# A minibinder for the N-acetyltransferase p20

Let's begin with the surface our binder covers on p20, an uncharacterized N-acetyltransferase from Bacillus licheniformis. Most of it is a helical face where acidic side chains sit among methionine, leucine and glutamine, with loops and strand residues at its borders.

Target sequence: METLYTERLTLRKMELEDADVLCQYWSDPEVTKYMNITPFTDVSQARDMIQMINDLSLEGQANRFSIIVKETDEVIGTCGFNMIDQENGRAEIGYDLGRNHWGKGFASEAVQKLIDYGFTSLNLNRIEAKVEPENTPSIKLLNSLSFQKEGLLRDYEKAKGRLIDVYMFSLLKREYAG

Starting minibinder, 74 residues: MSRIERIVNRLIEVGPGDVERYARLIRKVTGRPGYDREAVREKIERLIRMVESFLTPEEAEEPLRLLRALYEAV

Predicted structure:
Amino acid sequence: METLYTERLTLRKMELEDADVLCQYWSDPEVTKYMNITPFTDVSQARDMIQMINDLSLEGQANRFSIIVKETDEVIGTCGFNMIDQENGRAEIGYDLGRNHWGKGFASEAVQKLIDYGFTSLNLNRIEAKVEPENTPSIKLLNSLSFQKEGLLRDYEKAKGRLIDVYMFSLLKREYAG
Amino acid sequence: MSRIERIVNRLIEVGPGDVERYARLIRKVTGRPGYDREAVREKIERLIRMVESFLTPEEAEEPLRLLRALYEAV
């Protein structure tokens, strides 16, 4: 898994050494609100998650990067493709940031780099995102990156013991300027 | 169909998204001749801990039963 760079960020393979800081973020209910996990209570849960993600990445079924601020060398969250369908040339994008790092344009910067990586290095045709209707920050981010809202998928997934609605957003390679 | 395949296929059917994806990985690995049994058991133990942490007791009952049986079968 290659390392990606933006103006302010390094995106690199998740490492077990990230577990302490990622557990801090993933123990925050506001960070996990729209993730399909309950807040973590022990760092071993973060180690297990990192290992599961890396196992899936080794088998080409997903990938996830730790997001690092170059200036401070601080891990601030994760991003990547939750699912990669290479046969059909599509992938689902996702991201999370620690609450102290919100509102600084980091998510947009990371996601923009992932879009570029997906279309140019992974040769994807379609990048999609599933977003709960109440997740206003993610909807604003996707709109700002010119994703198209395709519709509402009712009772689409089971999350935290209940069925949830999601908006389907997409971006196609032919729509991407580079 | 082998006992491992039957258990994993049922786990894929009943598991929520994260359980399903990791169970599909376990199926792929156990389908390889001479797979590393201890490495697979570590994956199963990890999935057991994840199920215990994130599913309600009602949701977890069947996945845990299947995961314990899978651990013994590999």

Every verdict on binding here comes from scoring the interfaces of predicted structures, so nothing is measured.

Binder helices 2 and 3 lie across the target's D48, M52, D55, L56 and E59, and the end of helix 3 reaches a target loop carrying I37, T38 and F40. We compare each variant with the parent sequence, the best design up to that point. Mutations always refer to the binder.

## The target loop and the acidic helix

We start with L25M+F54Q, which gives a predicted gain and becomes the parent sequence. On helix 2, M25 keeps leucine's contacts with target L56 and E59 but leaves D55. On helix 3, F54 lies against target I37 and F40, whereas Q54 meets I37 and T38 and hydrogen-bonds to the T38 backbone. An amide plausibly suits that exposed backbone, though either mutation could be responsible.

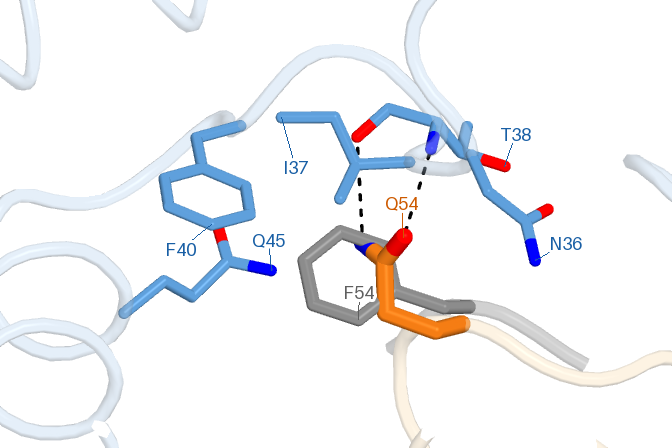
F54Q beside target I37, T38 and F40, with the old side chain gray, the new one orange and target residues blue. The close-ups each come from a single predicted structure, whose polar contacts are dashed; the text follows the consensus of the predictions, so the two can differ.

Next comes K28E+E72R, and predicted affinity is lower. Binder K28 forms a salt bridge with target E59 and bonds to its backbone. Glutamate finds a hydrogen bond to target Q61 but puts a negative charge beside E59. Repulsion is the likely cost, since position 72, on helix 4, makes no lasting contact as either residue.

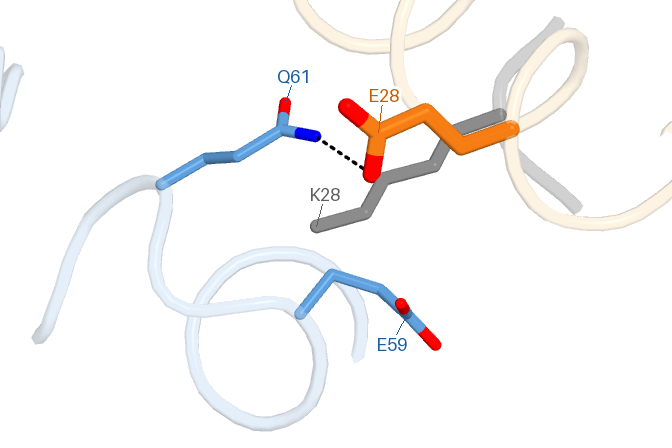
K28E with target E59 and Q61.

K28Y+R46L is predicted to diminish binding. Y28 rests against target E59 without lysine's polar bonds, and binder R32 also loses its salt bridge there. On helix 3, L46 still touches target D48 and Q51 but gives up arginine's contact with M52 and its bridge to D55. The lost charge pairing probably matters, but we cannot divide the blame.

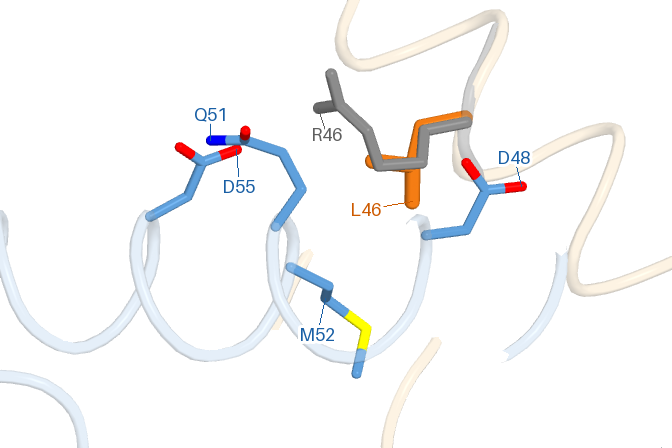
R46L among target D48, Q51, M52 and D55.

What about V29L+A39R+Q54F? The predicted loss is large. F54 contacts target I37, F40 and M49 but cannot make glutamine's hydrogen bond to T38. On helix 2, L29 only grazes target E59, which valine sits against, and position 39 on helix 3 stays clear of the target. The result fits a preference for glutamine at the loop without isolating it.

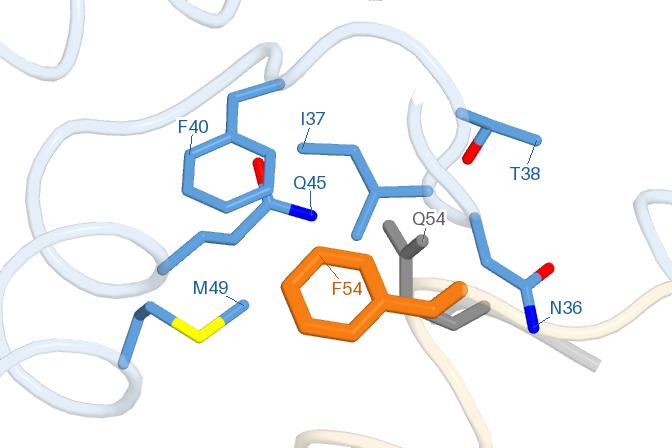
Q54F near target I37, T38, F40 and M49.

With R21H+K43L+R46S, predicted affinity is far lower. In the parent sequence, R21 on helix 2 merely brushes the target, while K43 and R46 on helix 3 both pair with target D55. The variant cannot be placed reliably, so its new contacts are unknown. We can reasonably suspect that removing both positive charges takes away an anchor.

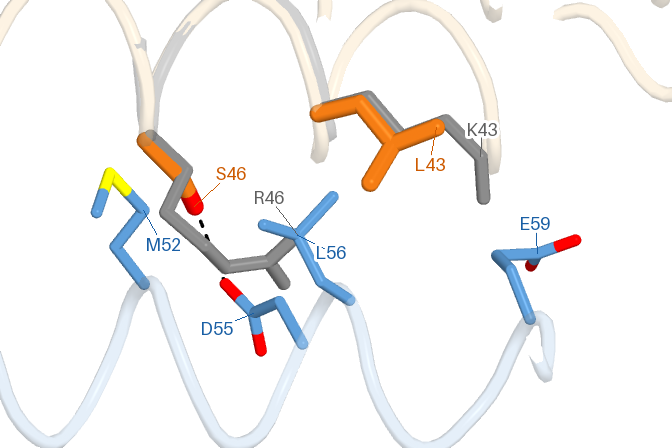
R46S and K43L, with the old binder laid onto the new pose, near target M52, D55, L56 and E59.

V29I+E72R leaves predicted affinity essentially unchanged, so we keep the parent sequence. Isoleucine, branched near the backbone like valine, preserves the contact with target E59, and R72 again has no stable partner. This also strengthens our suspicion that K28E causes the earlier predicted loss.

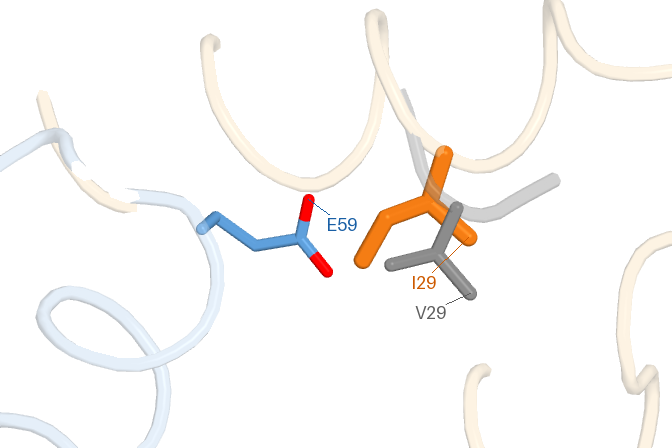
V29I next to target E59.

## Along the helical face, from Q45 to D55

Now take D18F+R27K+S53A. It is predicted to boost binding, and all three mutations carry forward. On helix 3, A53 replaces serine's hydrogen bond to target Q45 with simple packing, while nearby binder M50 gains contact with target D48 and M49. On helix 2, position 18 trades a glancing touch of target N36 for one of M52, and position 27 stays off the interface. A snugger helix 3 is one possible explanation, and alanine generally favors helices.

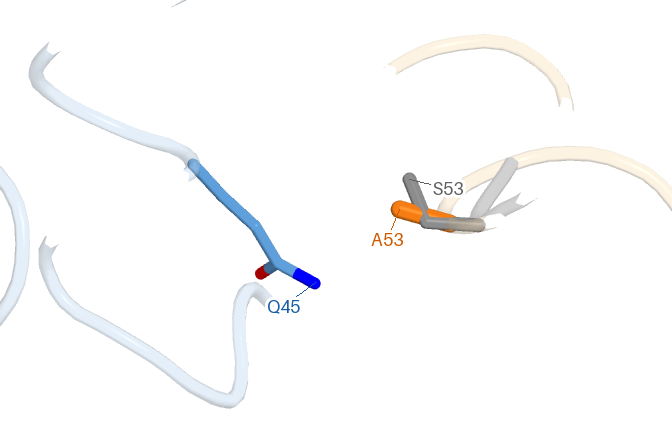
S53A beside target Q45.

R32Q+K43H brings a predicted loss. R32, in the binder loop after helix 2, forms a salt bridge with target E59, whereas Q32 finds no lasting partner. H43 still touches target D55 and hydrogen-bonds to it, but lysine's salt bridge is gone. Both replacements are largely neutral, which suggests that at least one of these acids is better served by a full positive charge.

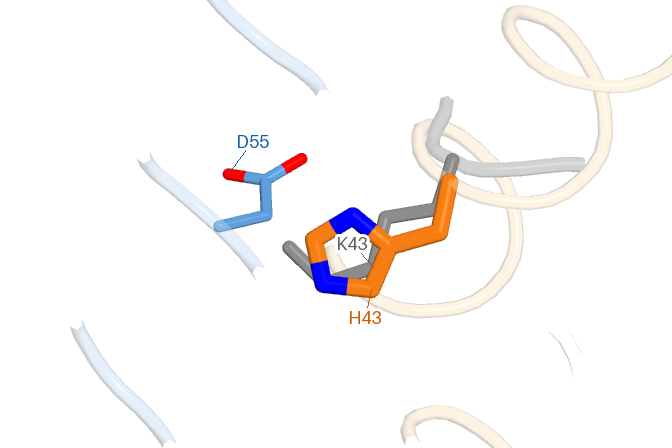
K43H with target D55.

## Helix 2 against L56, E59 and Q61

For M25V+I26L, predicted affinity is about the same, and the parent sequence stands. V25 reaches target L56 and E59 just as methionine does, and neither residue at 26 engages the target. Binder Y22 slips off target L56, and K28 takes over V29's packing against target E59. Position 25 seems not to need a long side chain.

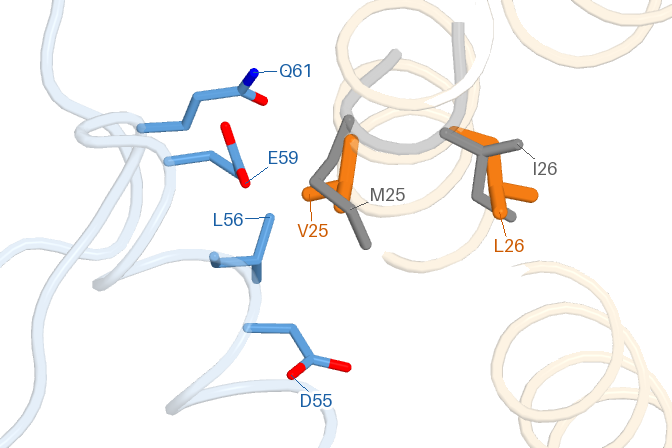
M25V and I26L near target D55, L56, E59 and Q61.

M25V+K28I yields a slight predicted gain and becomes the parent sequence. Here V25 covers target D55 and L56, where methionine covers L56 and E59. I28 gives up lysine's hydrogen bond to the E59 backbone and lies against target E59 and Q61. The previous variant hints that K28I supplies the small advantage, perhaps because close packing can stand in for a polar bond here.

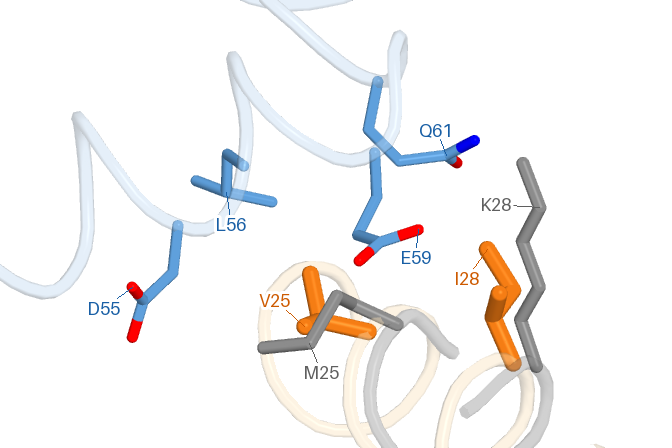
M25V and K28I facing target D55, L56, E59 and Q61.

Moving to R21I+I28H, we find that predicted affinity is lower. I21 settles against target L56, which arginine only skims. H28 hydrogen-bonds to target E59 but loses isoleucine's packing on E59 and Q61. Elsewhere, binder V25 leaves target D55 and K43 loses its salt bridge to it. The new contacts apparently fail to repay those losses.

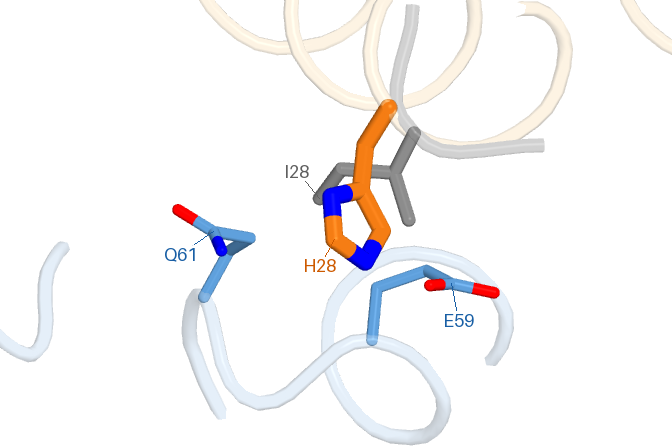
I28H beside target E59 and Q61.

## The rim and the center around M52

F18A+A53S makes no appreciable difference to predicted binding and is not kept. A18 drops the faint contact with target M52, S53 restores the hydrogen bond to target Q45, and binder M50 withdraws from target D48 and M49. Notice that this reverses the helix 3 changes seen with D18F+R27K+S53A at no clear cost. The contacts therefore leave that earlier predicted gain unexplained.

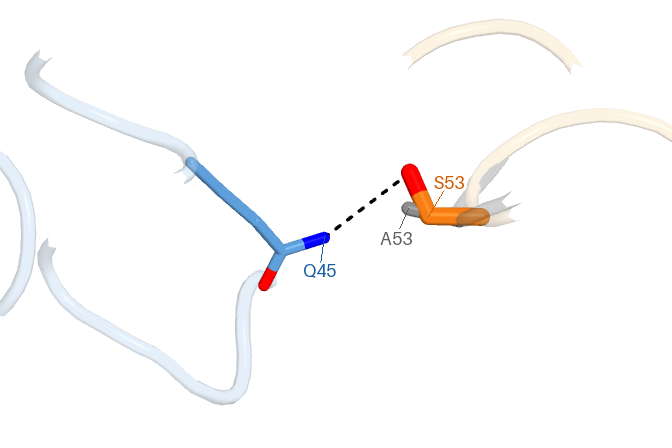
A53S next to target Q45.

V29L+Q54Y is predicted to diminish binding. Position 29 hardly reaches target E59 as either residue. Y54 lies on target F40 and M49, abandoning glutamine's contacts with I37 and T38, including the backbone hydrogen bond. Binder R46 and A53 also lose touch with target M52 and Q45, respectively. An aromatic ring again looks less suitable at 54, although V29L accompanies both aromatic replacements and may share the blame.

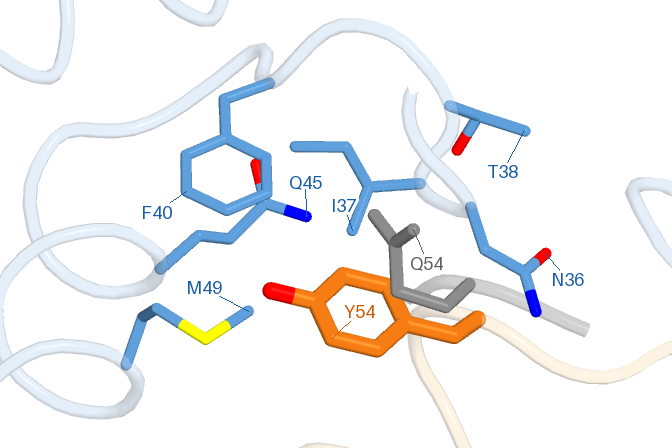
Q54Y among target I37, T38, F40 and M49.

Y22R+V29Y produces a large predicted loss. On helix 2, Y22 lies against target M52 and D55 and hydrogen-bonds to D55. R22 touches M52 and L56 without that bond. Y29 gains a hydrogen bond to target E59, but binder R46 loses its bridge to target D55, and V25 leaves D55 too. Disruption around this aspartate is a plausible cause, whether from losing one tyrosine or fitting in the other.

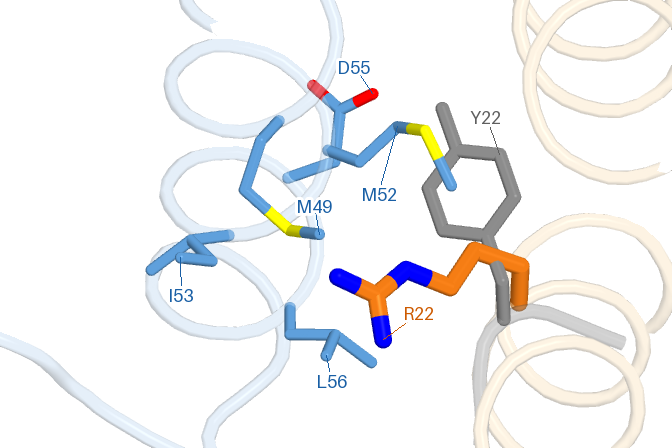
Y22R with target M52, D55 and L56.

## The whole interface

The best design is the M25V+K28I variant, which differs from the start by D18F+L25V+R27K+K28I+S53A+F54Q. Its predicted affinity is far higher than that of the start, and its interface is modelled with confidence.

Final sequence: MSRIERIVNRLIEVGPGFVERYARVIKIVTGRPGYDREAVREKIERLIRMVEAQLTPEEAEEPLRLLRALYEAV

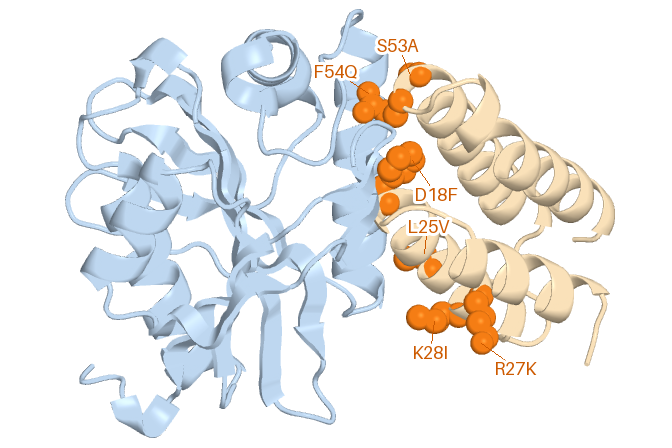
The final complex, with the target pale blue, the binder pale orange and side chains that differ from the start as orange spheres.

So what does this target want from a binder? The predictions favor positive side chains along its acidic helix: binder K43 and R46 at target D55, R46 and R49 at D48, and R32 at E59. Among them, binder Y22 and M50 cover target M52, with the tyrosine also bonding to D55. R49 and M50 are never varied, so their case rests on contacts alone.

On helix 2, the predictions favor a nonpolar residue such as valine or methionine at 25, isoleucine by a small margin at 28, and valine or isoleucine at 29. On helix 3, they accept alanine or serine at 53 and favor glutamine at 54, where it reaches the backbone of target T38.

They disfavor variants that put an acid at 28, remove the charges facing target D55, replace Y22, or carry leucine or tyrosine at 29 or an aromatic ring at 54. Because these mutations arrive in combinations, each preference for a single position remains an inference.